The most distinctive residue at this site is an aspartate: an acid on a helix, beside strands studded with lysine and arginine. A binder must satisfy those basic residues without crowding the acid, and also cover the greasy patches between them. The target is a NAC transcription factor from Jatropha curcas, a member of a plant family that binds DNA. The binder is a 75-residue minibinder.

Target sequence: MAGEVGYRFCPNDEELVNHFLKLKMLGHDDQVSRIPEIDVLTVEPWDIPSMMPNNSNDGVWYFFCRRNHNGQRLHRTTNVGFWKTIGKTLKIKDIATKQILVFYQNGANGRVRTNWIMHEYNPTFDFPVQSDYVLCKLRQMPEDNNL
Starting binder sequence: MKEEFELILKEVKSIMKYYKDDPEKALKKIKKILEENSDDDEVLNEIINIVDEFVEDNGLEDEFIYILIDFFADD

Folding the sequences together gives this model.
């Protein structure tokens, strides 16, 4: 009983953007320290969980990533695969957009779809910001026996 | 075309309202509407956009992602 806290970190899309991403972009790093910053150029999805300060078994991991001002955003290609968007960009009220991406791994006979999913949140705030970040929610979906 | 589109969205909203206490059944019915409109990306994406909050509120993100994979992802 001692040392256990009865809740888990499960922010919804609005909370992720309107609180965490907004404060991060305003430079209030100390207020959003629960969500680490990761430089994810060429990092494989299965390596990201070990880079997190906490080891949640929920299969959901949150991190910030800087945008590249040279026209490159999040690097979509890794050493062994690539992220591909599914569907169109979704709106989160008037404060952000969300893209959903699936990781594909290169194989001997072409690409293989994995169970790694990324939600990428891009702010559409209408005010000056201190820094330019995206918020990423990484998920590992329950395995489909048909894979 | 715009009039038919609005009717489809109205149907999706009615399903979410009527089955708010059985959201898995609502999503199953919405999946059928997506299948019936699978050749019209604009309709598909607008349905997905209005359903996204319902899915989140009812804890159906995994089921919804699998639906998106079926419609948009390559093998």
């Amino acid at each position: 009983m001692a040392g256990e806290v009865g809740y888990r970190f499960c922010p919804n899309d609005e909370e992720l953007v309107n609180h965490f991403l907004k404060l991060k972009m305003l430079g209030h790093d100390d207020q959003v320290s629960r969500i680490p910053e990761i430089d994810v150029l060429t990092v494989e999805p299965w390596d990201i969980p070990s880079m997190m300060p906490n080891n949640s078994n929920d299969g959901v991991w949150y991190f910030f990533c800087r945008r590249n001002h040279n026209g490159q955003r999040l690097h979509r290609t890794t050493n062994v695969g690539f992220w591909k968007t599914i569907g169109k960009t979704l709106k989160i009220k008037d404060i952000a957009t969300k893209q959903i991406l699936v990781f594909y791994q290169n194989g001997a006979n072409g690409r293989v779809r994995t169970n790694w999913i990324m939600h990428e949140y891009n702010p559409t705030f209408d005010f000056p910001v201190q820094s330019d970040y995206v918020l990423c929610k990484l998920r590992q979906m329950p395995e489909d026996n048909n894979l | 075309m715009k009039e038919e589109f609005e009717l489809i969205l109205k149907e999706v909203k009615s399903i979410m309202k009527y089955y708010k206490d059985d959201p898995e059944k609502a999503l199953k019915k919405i999946k059928k509407i997506l299948e019936e409109n699978s050749d019209d990306d604009e309709v598909l994406n607008e349905i997905i956009n209005i359903v996204d909050e319902f899915v989140e509120d009812n804890g159906l993100e995994d089921e919804f992602i699998y639906i998106l994979i079926d419609f948009f992802a390559d093998d």

The aspartate is the target's Asp13. Around it lie the target's Lys98, Lys137 and Arg139, with Leu90, Ile117 and Met141 offering nonpolar surface. The binder meets them with helices 3 and 4 and its C-terminal tail. Both the structures and the verdicts on binding here are computed, not measured in a laboratory. Each step was compared with the best design so far, the reference.

## Step 1: Ile48Thr + Asp62Ser + Phe72Tyr

Modeling suggested that, upon Ile48Thr + Asp62Ser + Phe72Tyr, the binder lost much of its affinity for the target. The reference stayed as it was. In helix 3, Ile48 had covered the target's Leu90; in helix 4, Asp62 had paired with Arg139 and Phe72 had rested against Ile86 and Gly87. The variant had no reliable predicted interface. Threonine's greater polarity opposite Leu90 may have contributed, but the substitutions were not separated.

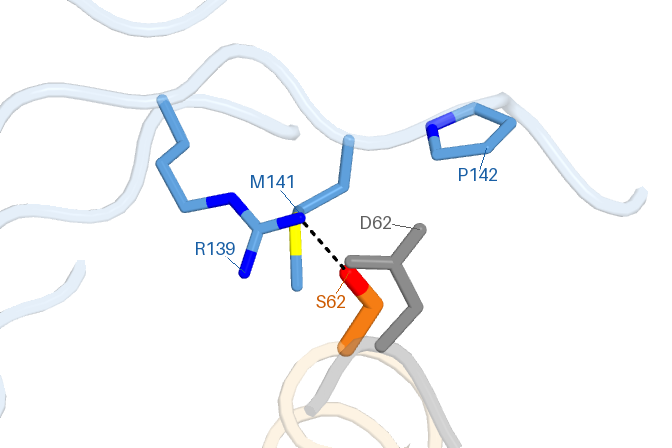
Close-up of Asp62Ser, with the old side chain in gray, the new one in orange and the target's Arg139, Met141 and Pro142 in blue. Each close-up shows one of several predicted models, with close polar atoms joined by dashes; the text goes by what most predictions agree on, which may be fewer bonds.

## Step 2: Tyr66Trp

Tyr66Trp against the target: no effect predicted, and the reference was kept. In helix 4, Tyr66 had touched the target's Met141 and hydrogen-bonded to the backbone of Pro142. Trp66 kept the first contact and lost the second. Preserving a large aromatic surface against Met141 probably helped offset the missing bond.

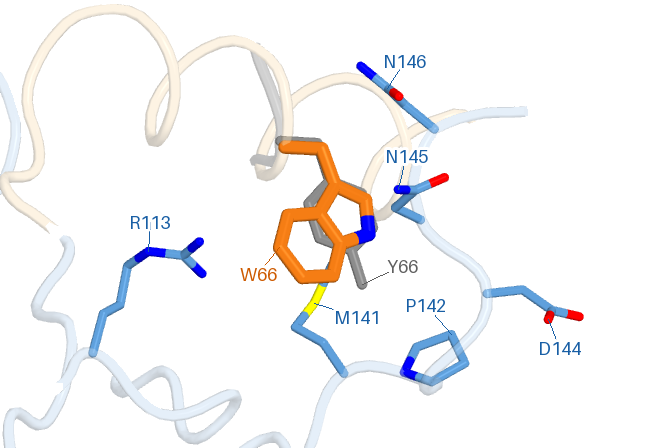
Close-up of Tyr66Trp beside the target's Met141, Pro142 and Asp144.

## Step 3: Glu56Lys + Glu61Asp + Phe72His

Predicted outcome for Glu56Lys + Glu61Asp + Phe72His: a large loss of affinity. The reference did not change. Glu56, in helix 3, had hydrogen-bonded to the backbone of the target's Asp13 despite their matching charges. In helix 4, Glu61 had only grazed Arg139, while Phe72 had covered Ile86 and Gly87. No dependable new contacts were modeled. Histidine is more polar than phenylalanine, a plausible handicap beside Ile86, though the blame cannot be assigned.

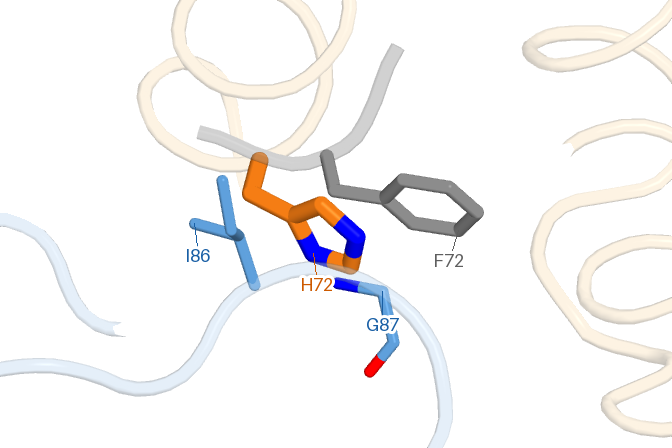
Close-up of Phe72His beside the target's Ile86 and Gly87.

## Step 4: Glu56Asp

Glu56Asp probably left the binder binding the target more tightly, according to the prediction, and this variant became the reference. Asp56 kept the hydrogen bond to the backbone of the target's Asp13 but dropped the contact with Asn12. The two acids still sat close together. Elsewhere, the binder's Glu61 gained a hydrogen bond to His119 and a salt bridge with Lys137, while Ile65 lost its contact with Arg139. The new pairing of opposite charges at Glu61 may explain the predicted gain.

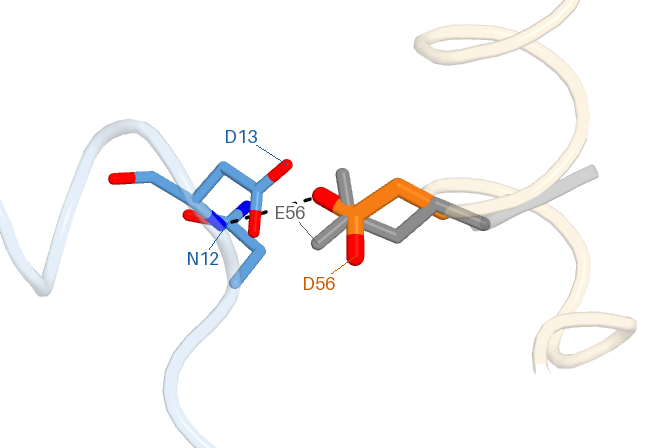
Close-up of Glu56Asp beside the target's Asn12 and Asp13.

## Step 5: Tyr66Phe + Ile69Thr + Phe72Leu

With Tyr66Phe + Ile69Thr + Phe72Leu applied to the binder, predicted binding went down sharply, so the reference stood. All three positions are in helix 4. Tyr66 had bonded to the backbone of the target's Pro142, Ile69 had lain against Arg113, and Phe72 had covered Ile86 and Gly87. The variant's interface could not be modeled with confidence. Thr69 offers less nonpolar surface than isoleucine, which may have hurt, but the trio hides each share.

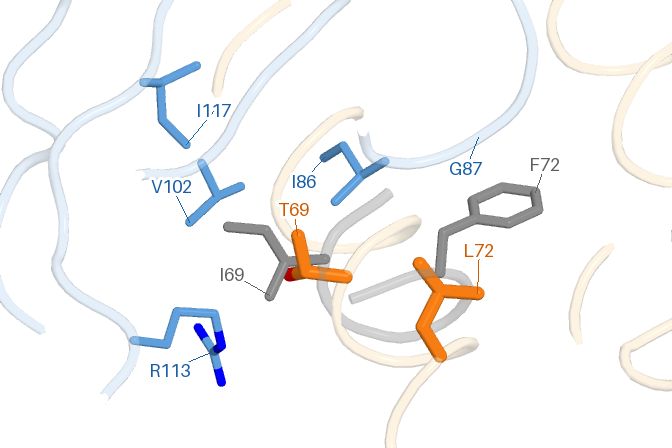
Close-up of Phe72Leu and Ile69Thr, laid onto the earlier design's pose, near the target's Ile86, Gly87, Val102, Arg113 and Ile117.

## Step 6: Asn49Gln + Asp62Asn + Tyr66Arg

All told, the Asn49Gln + Asp62Asn + Tyr66Arg variant was predicted to bind the target more strongly, and it became the reference. In helix 3, Gln49 kept the hydrogen bond to the backbone of the target's Lys91 and added contact with Leu90. In helix 4, Asn62 exchanged a salt bridge with Arg139 for a hydrogen bond, and Arg66 kept its bond to the backbone of Pro142 while reaching Asp144. Arginine's positive charge suits that acid, a possible reason for the gain, though no single substitution can claim it.

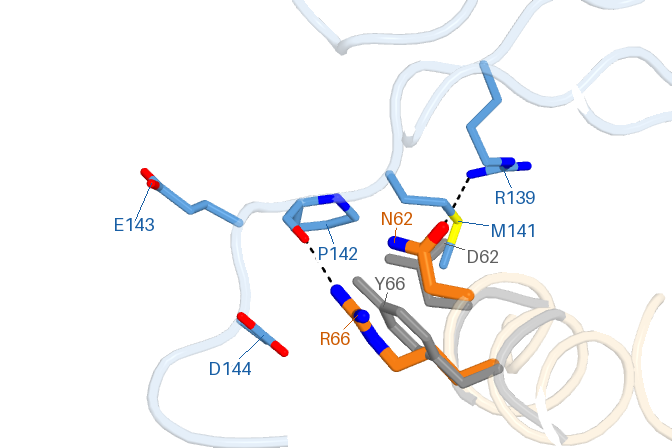
Close-up of Tyr66Arg and Asp62Asn beside the target's Arg139, Met141, Pro142, Glu143 and Asp144.

## Step 7: Gln49Ile + Asp74Leu + Asp75Glu

Modeling suggested that, upon Gln49Ile + Asp74Leu + Asp75Glu, the binder lost much of its affinity for the target. The reference remained in place. Gln49 had bonded to the backbone of the target's Lys91. In the tail, Asp74 had formed a salt bridge with Lys84, and its own backbone had bonded to Tyr104; Asp75 had paired with Arg113. The new interface was too uncertain to read. Leucine cannot replace the charge facing Lys84, one likely cost among three changes.

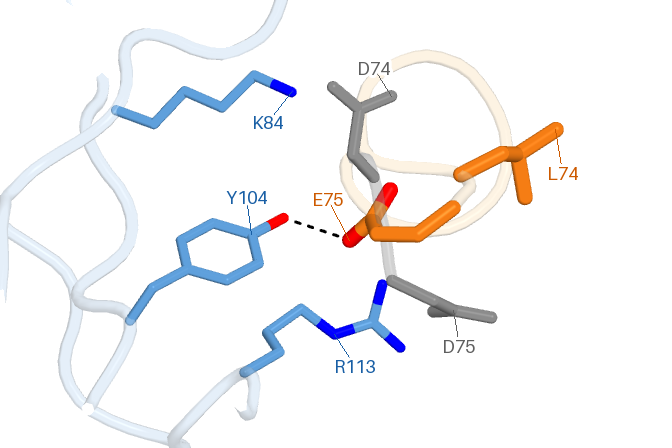
Close-up of Asp74Leu and Asp75Glu beside the target's Lys84, Tyr104 and Arg113.

## Step 8: Asp52Glu + Arg66Gln + Asp74Glu

Asp52Glu + Arg66Gln + Asp74Glu against the target: strongly unfavorable, by prediction. The reference was retained. Asp52, in helix 3, had paired with the target's Lys98 and touched Leu90. Arg66 had reached Met141 and Asp144, and Asp74 had paired with Lys84. Two substitutions kept their negative charge, but Gln66 gave up the positive charge near Asp144, perhaps part of the problem. Without a trustworthy pose, the cause stayed open.

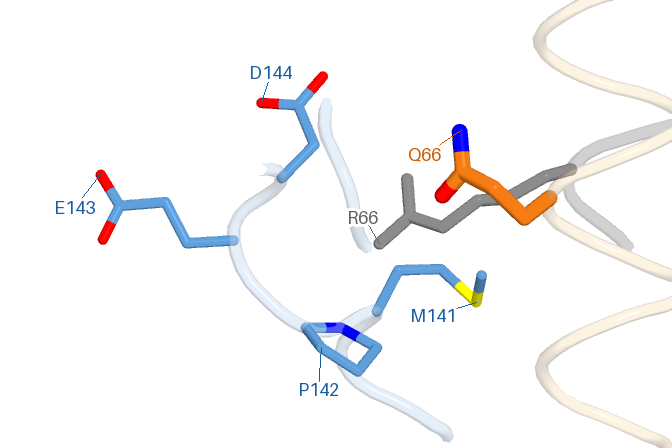
Close-up of Arg66Gln, laid onto the earlier design's pose, beside the target's Met141, Pro142, Glu143 and Asp144.

## Step 9: Gln49Tyr + Asp56Glu + Arg66Tyr

Predicted outcome for Gln49Tyr + Asp56Glu + Arg66Tyr: a large loss of affinity, leaving the reference unchanged. Gln49 had held the backbone of the target's Lys91, Asp56 the backbone of Asp13, and Arg66 the backbone of Pro142. None of these contacts could be confirmed afterward. Glu56 and Tyr66 were both present in the starting design, so the bulkier Tyr49 is a natural suspect, but not a proven one.

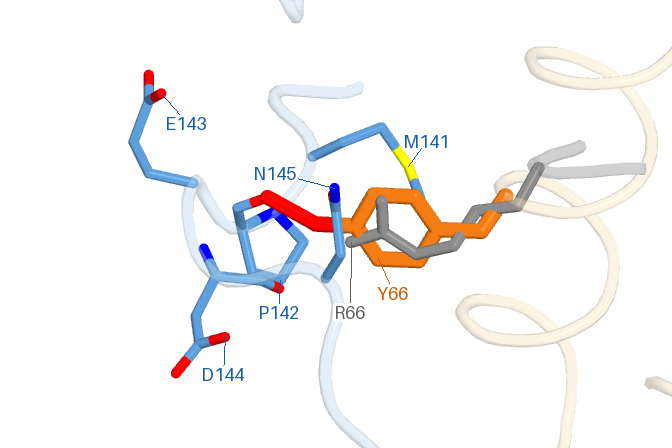
Close-up of Arg66Tyr beside the target's Met141, Pro142, Glu143, Asp144 and Asn145.

## Step 10: Asp52Asn + Glu61Met + Asn62Phe

Asp52Asn + Glu61Met + Asn62Phe probably left the binder binding the target much less tightly, the modeling indicated. The reference was not replaced. Asp52 had paired with the target's Lys98, Glu61 with Lys137 and Arg139, and Asn62 had hydrogen-bonded to Arg139. The variant gave no clear interface. It removed two negative charges from a basic neighborhood, a likely but unisolated reason.

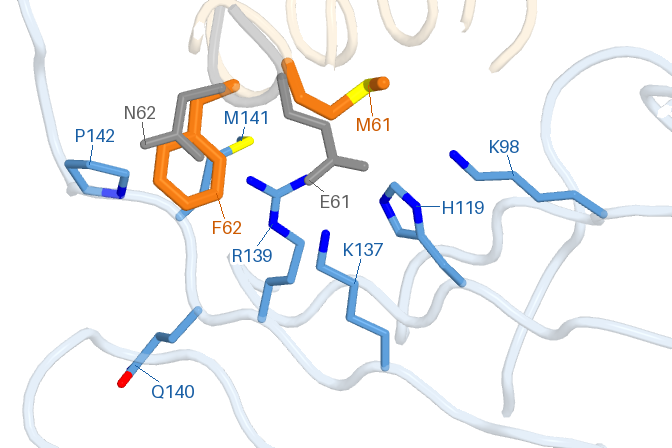
Close-up of Asn62Phe and Glu61Met near the target's Lys98, His119, Lys137, Arg139 and Met141.

## Step 11: Asn45His + Leu68Met + Ile69Leu

With Asn45His + Leu68Met + Ile69Leu applied to the binder, predicted binding went up, and the variant became the reference. In helix 3, His45 still touched the target's Lys88 but lost the hydrogen bond to its backbone. In helix 4, Met68 settled against Ile86 and Ile100, where leucine had made only marginal contact, and Leu69 added Val102 and Ile117 to the existing contact with Arg113. The wider nonpolar coverage may account for the gain, although the three changes were not tested apart.

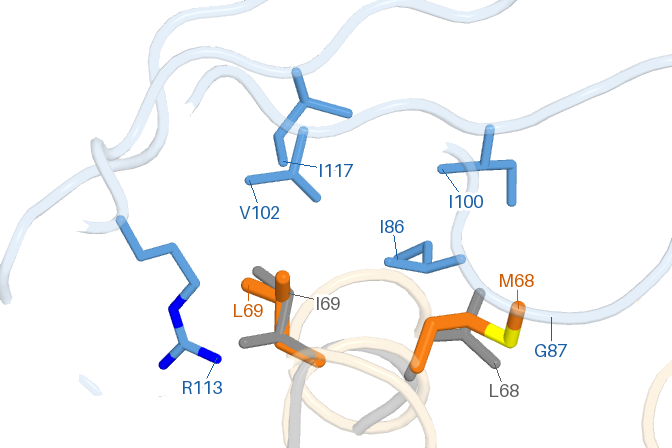
Close-up of Ile69Leu and Leu68Met beside the target's Ile86, Ile100, Val102, Arg113 and Ile117.

## Step 12: Phe72Tyr

All told, the Phe72Tyr variant was predicted to bind the target more weakly, so the reference stayed. Both side chains touched the target's Ile86 and Gly87, and the contacts show no difference. Tyrosine's added hydroxyl makes it more polar, which may be a poor match for Ile86.

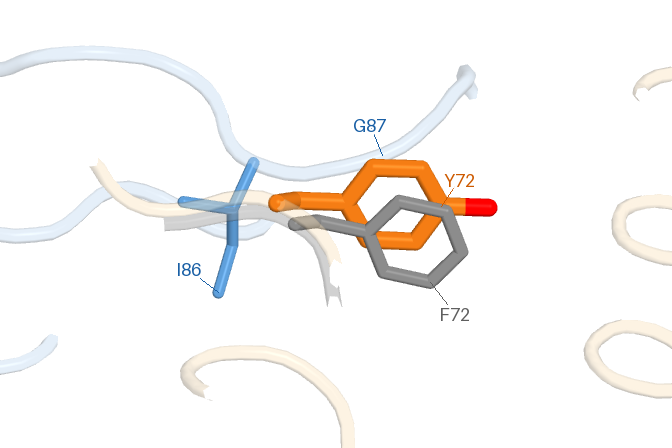
Close-up of Phe72Tyr beside the target's Ile86 and Gly87.

## Step 13: Asp22Glu + Ile65Glu + Ala73Pro

Modeling suggested that, upon Asp22Glu + Ile65Glu + Ala73Pro, the binder lost affinity for the target. The reference held. Position 22, in a loop, had no lasting contact before or after. In helix 4, Ile65 had covered the target's Ile117, His119 and Met141; Glu65 gained a salt bridge with Arg139 and a hydrogen bond to His119. In the tail, Pro73 nearly lost touch with Arg113. Placing a charge against nonpolar Ile117 may have outweighed the new polar contacts, but the effects remain combined.

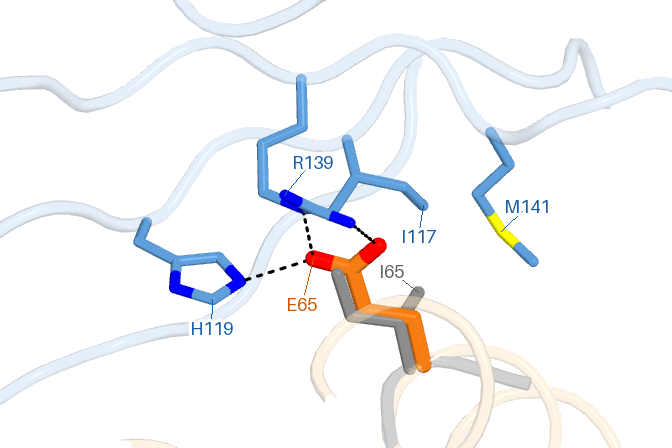
Close-up of Ile65Glu beside the target's Ile117, His119, Arg139 and Met141.

## Step 14: Glu24Arg + Ile65Glu + Phe72Tyr

Glu24Arg + Ile65Glu + Phe72Tyr against the target: predicted unfavorable, with no change of reference. Arg24, in helix 2, made only fleeting contact with the target's Leu147. Glu65 again paired with Arg139 and bonded to His119, but this time lost Ile117. Tyr72 kept its predecessor's contacts. Losing nonpolar coverage of Ile117 is one plausible cost in this mixed result.

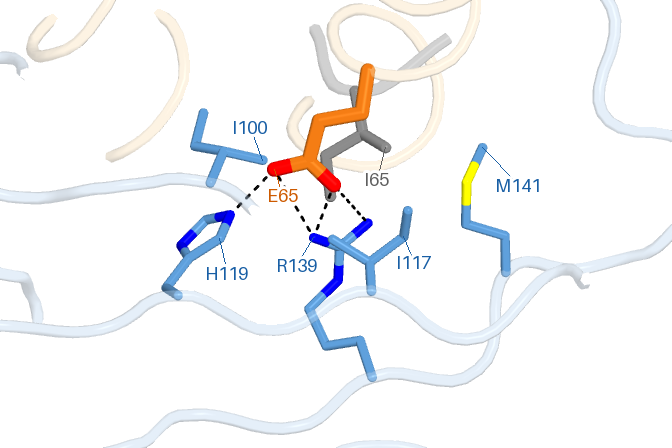
Close-up of Ile65Glu near the target's Ile100, Ile117, His119, Arg139 and Met141.

## Step 15: Ala73Tyr

Predicted outcome for Ala73Tyr: a loss of affinity. The reference was kept. Tyr73, in the tail, still touched the target's Arg113, as alanine had. Meanwhile the binder's Met68 and Phe72 lost contact with Ile86, and Leu69 lost Val102. Tyrosine's bulk probably disturbed these neighbors.

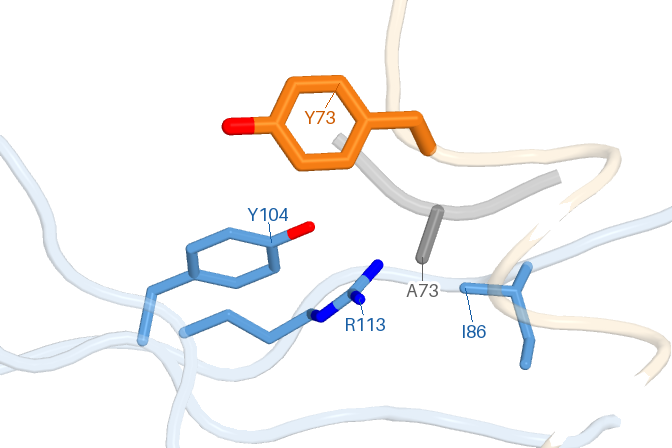
Close-up of Ala73Tyr near the target's Ile86, Tyr104 and Arg113.

## Step 16: Leu69Trp

Leu69Trp probably left the binder binding the target far less tightly, according to the prediction, and the reference remained. Leu69 had nestled against the target's Val102, Arg113 and Ile117. No convincing arrangement emerged for Trp69, so its contacts cannot explain the result; its much larger size is the likeliest difficulty.

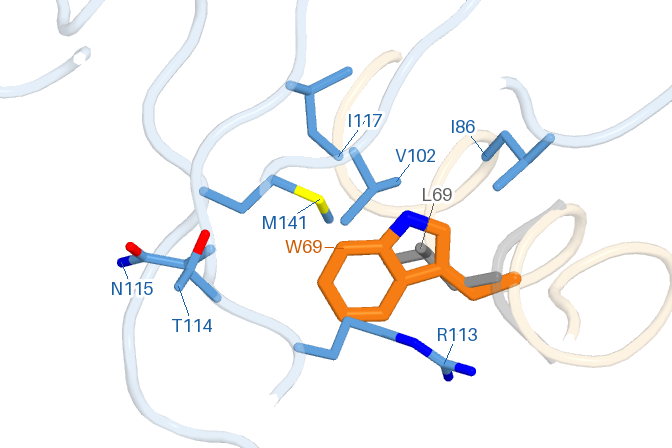
Close-up of Leu69Trp near the target's Ile86, Val102, Arg113, Ile117 and Met141.

## Step 17: Asp21Phe + Ile65Glu + Phe72Tyr

With Asp21Phe + Ile65Glu + Phe72Tyr applied to the binder, predicted binding went down sharply. The reference did not move. Asp21, in a loop, had no lasting target contact, whereas Ile65 and Phe72 had covered Ile117 and Ile86. The variant's pose was unreliable. Step 14 carried the same changes at 65 and 72 with a smaller predicted loss, which casts suspicion on the large, nonpolar Phe21 without settling the matter.

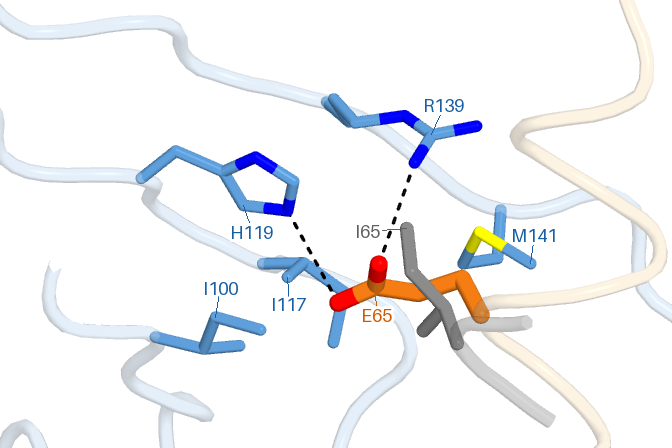
Close-up of Ile65Glu, from the variant with Asp21Phe, near the target's Ile117, His119, Arg139 and Met141.

## Step 18: Asp52Gln + Ile65Glu + Phe72Tyr

All told, the Asp52Gln + Ile65Glu + Phe72Tyr variant was predicted to bind the target more weakly, and the reference stayed. Gln52 still touched the target's Leu90 but replaced the salt bridge with Lys98 by a hydrogen bond. Glu65 gained polar contacts with His119 and Arg139 while losing Ile117; Tyr72 kept Ile86 and Gly87. The missing negative charge opposite Lys98 may have added to the loss, but its share is unknown.

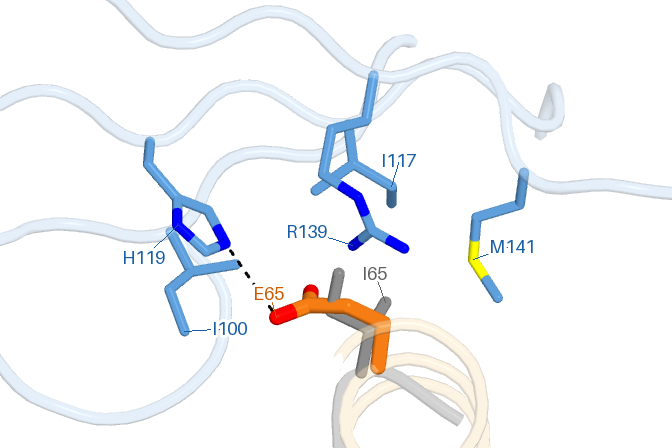
Close-up of Ile65Glu, from the variant with Asp52Gln, near the target's Ile117, His119, Arg139 and Met141.

## Step 19: Asp41Glu + Glu61Ser + Ala73Leu

Modeling suggested that, upon Asp41Glu + Glu61Ser + Ala73Leu, the binder lost much of its affinity for the target. The reference was unchanged. In helix 3, Asp41 had paired with the target's Lys88; Glu61 had paired with Lys137 and Arg139; Ala73 had touched Arg113. No firm interface replaced them. Serine carries no charge to answer Lys137 and Arg139, a reasonable partial explanation.

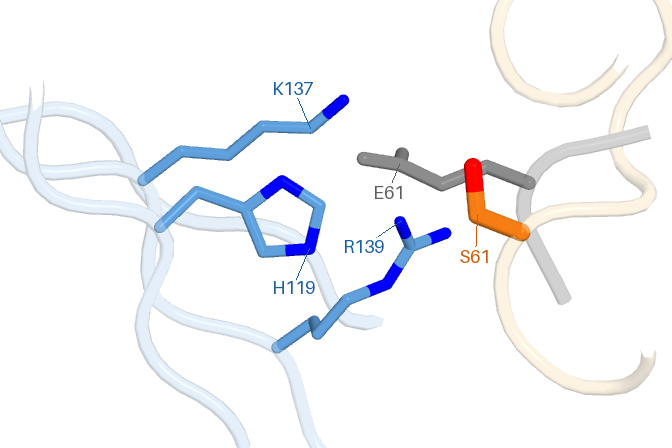
Close-up of Glu61Ser beside the target's His119, Lys137 and Arg139.

## The final design

The best design overall was the variant from step 11, predicted to bind far better than the starting design. It combined Asn45His, Asn49Gln, Glu56Asp, Asp62Asn, Tyr66Arg, Leu68Met and Ile69Leu.

Final binder sequence: MKEEFELILKEVKSIMKYYKDDPEKALKKIKKILEENSDDDEVLHEIIQIVDEFVDDNGLENEFIRIMLDFFADD

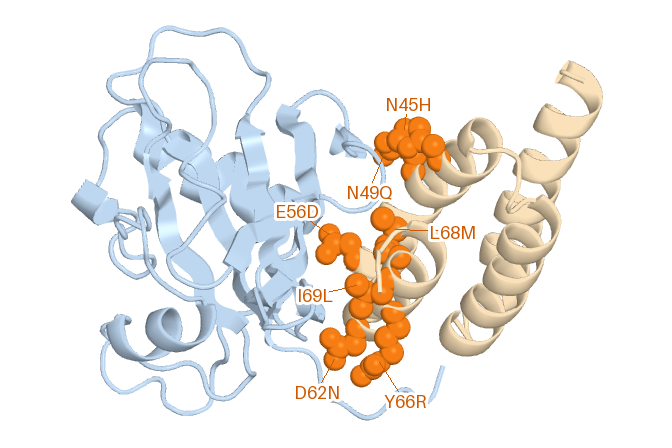
The whole final complex, with the target in pale blue, the binder in pale orange and the side chains that differ from the start as orange spheres.

## What this target wants from a binder

The predictions favor acids facing the target's basic residues: Asp41 toward Lys88, Asp52 toward Lys98, Glu61 toward Lys137 and Arg139, and Asp74 toward Lys84 and Arg111. Replacements at these positions, even Asp-to-Glu swaps, appeared only in losing combinations, so their separate costs are unknown. Near the target's Asp13, the predictions favor aspartate over glutamate at 56, the one change there tested alone.

Between the charges, they favor nonpolar side chains that fit: Ile48 on Leu90, Ile65 on Ile117, Met68 on Ile86 and Ile100, Leu69 on Val102 and Ile117, and Phe72 on Ile86. Tyrosine at 72 and tryptophan at 69 were each predicted to weaken binding on their own. Glutamate at 65 did poorly in every combination tried, but never alone. Position 73 seems to need a small residue, since tyrosine alone was predicted to hurt.

At the edges, the predictions favor polar reach: Gln49 to the backbone of Lys91, Asn62 to Arg139, and Arg66 to the backbone of Pro142 and Asp144. These three arrived together, so their individual value is unproven. The main things to avoid are oversized side chains in the 69-to-73 stretch, polar groups against the isoleucines, and lost negative charge opposite the lysines and arginines.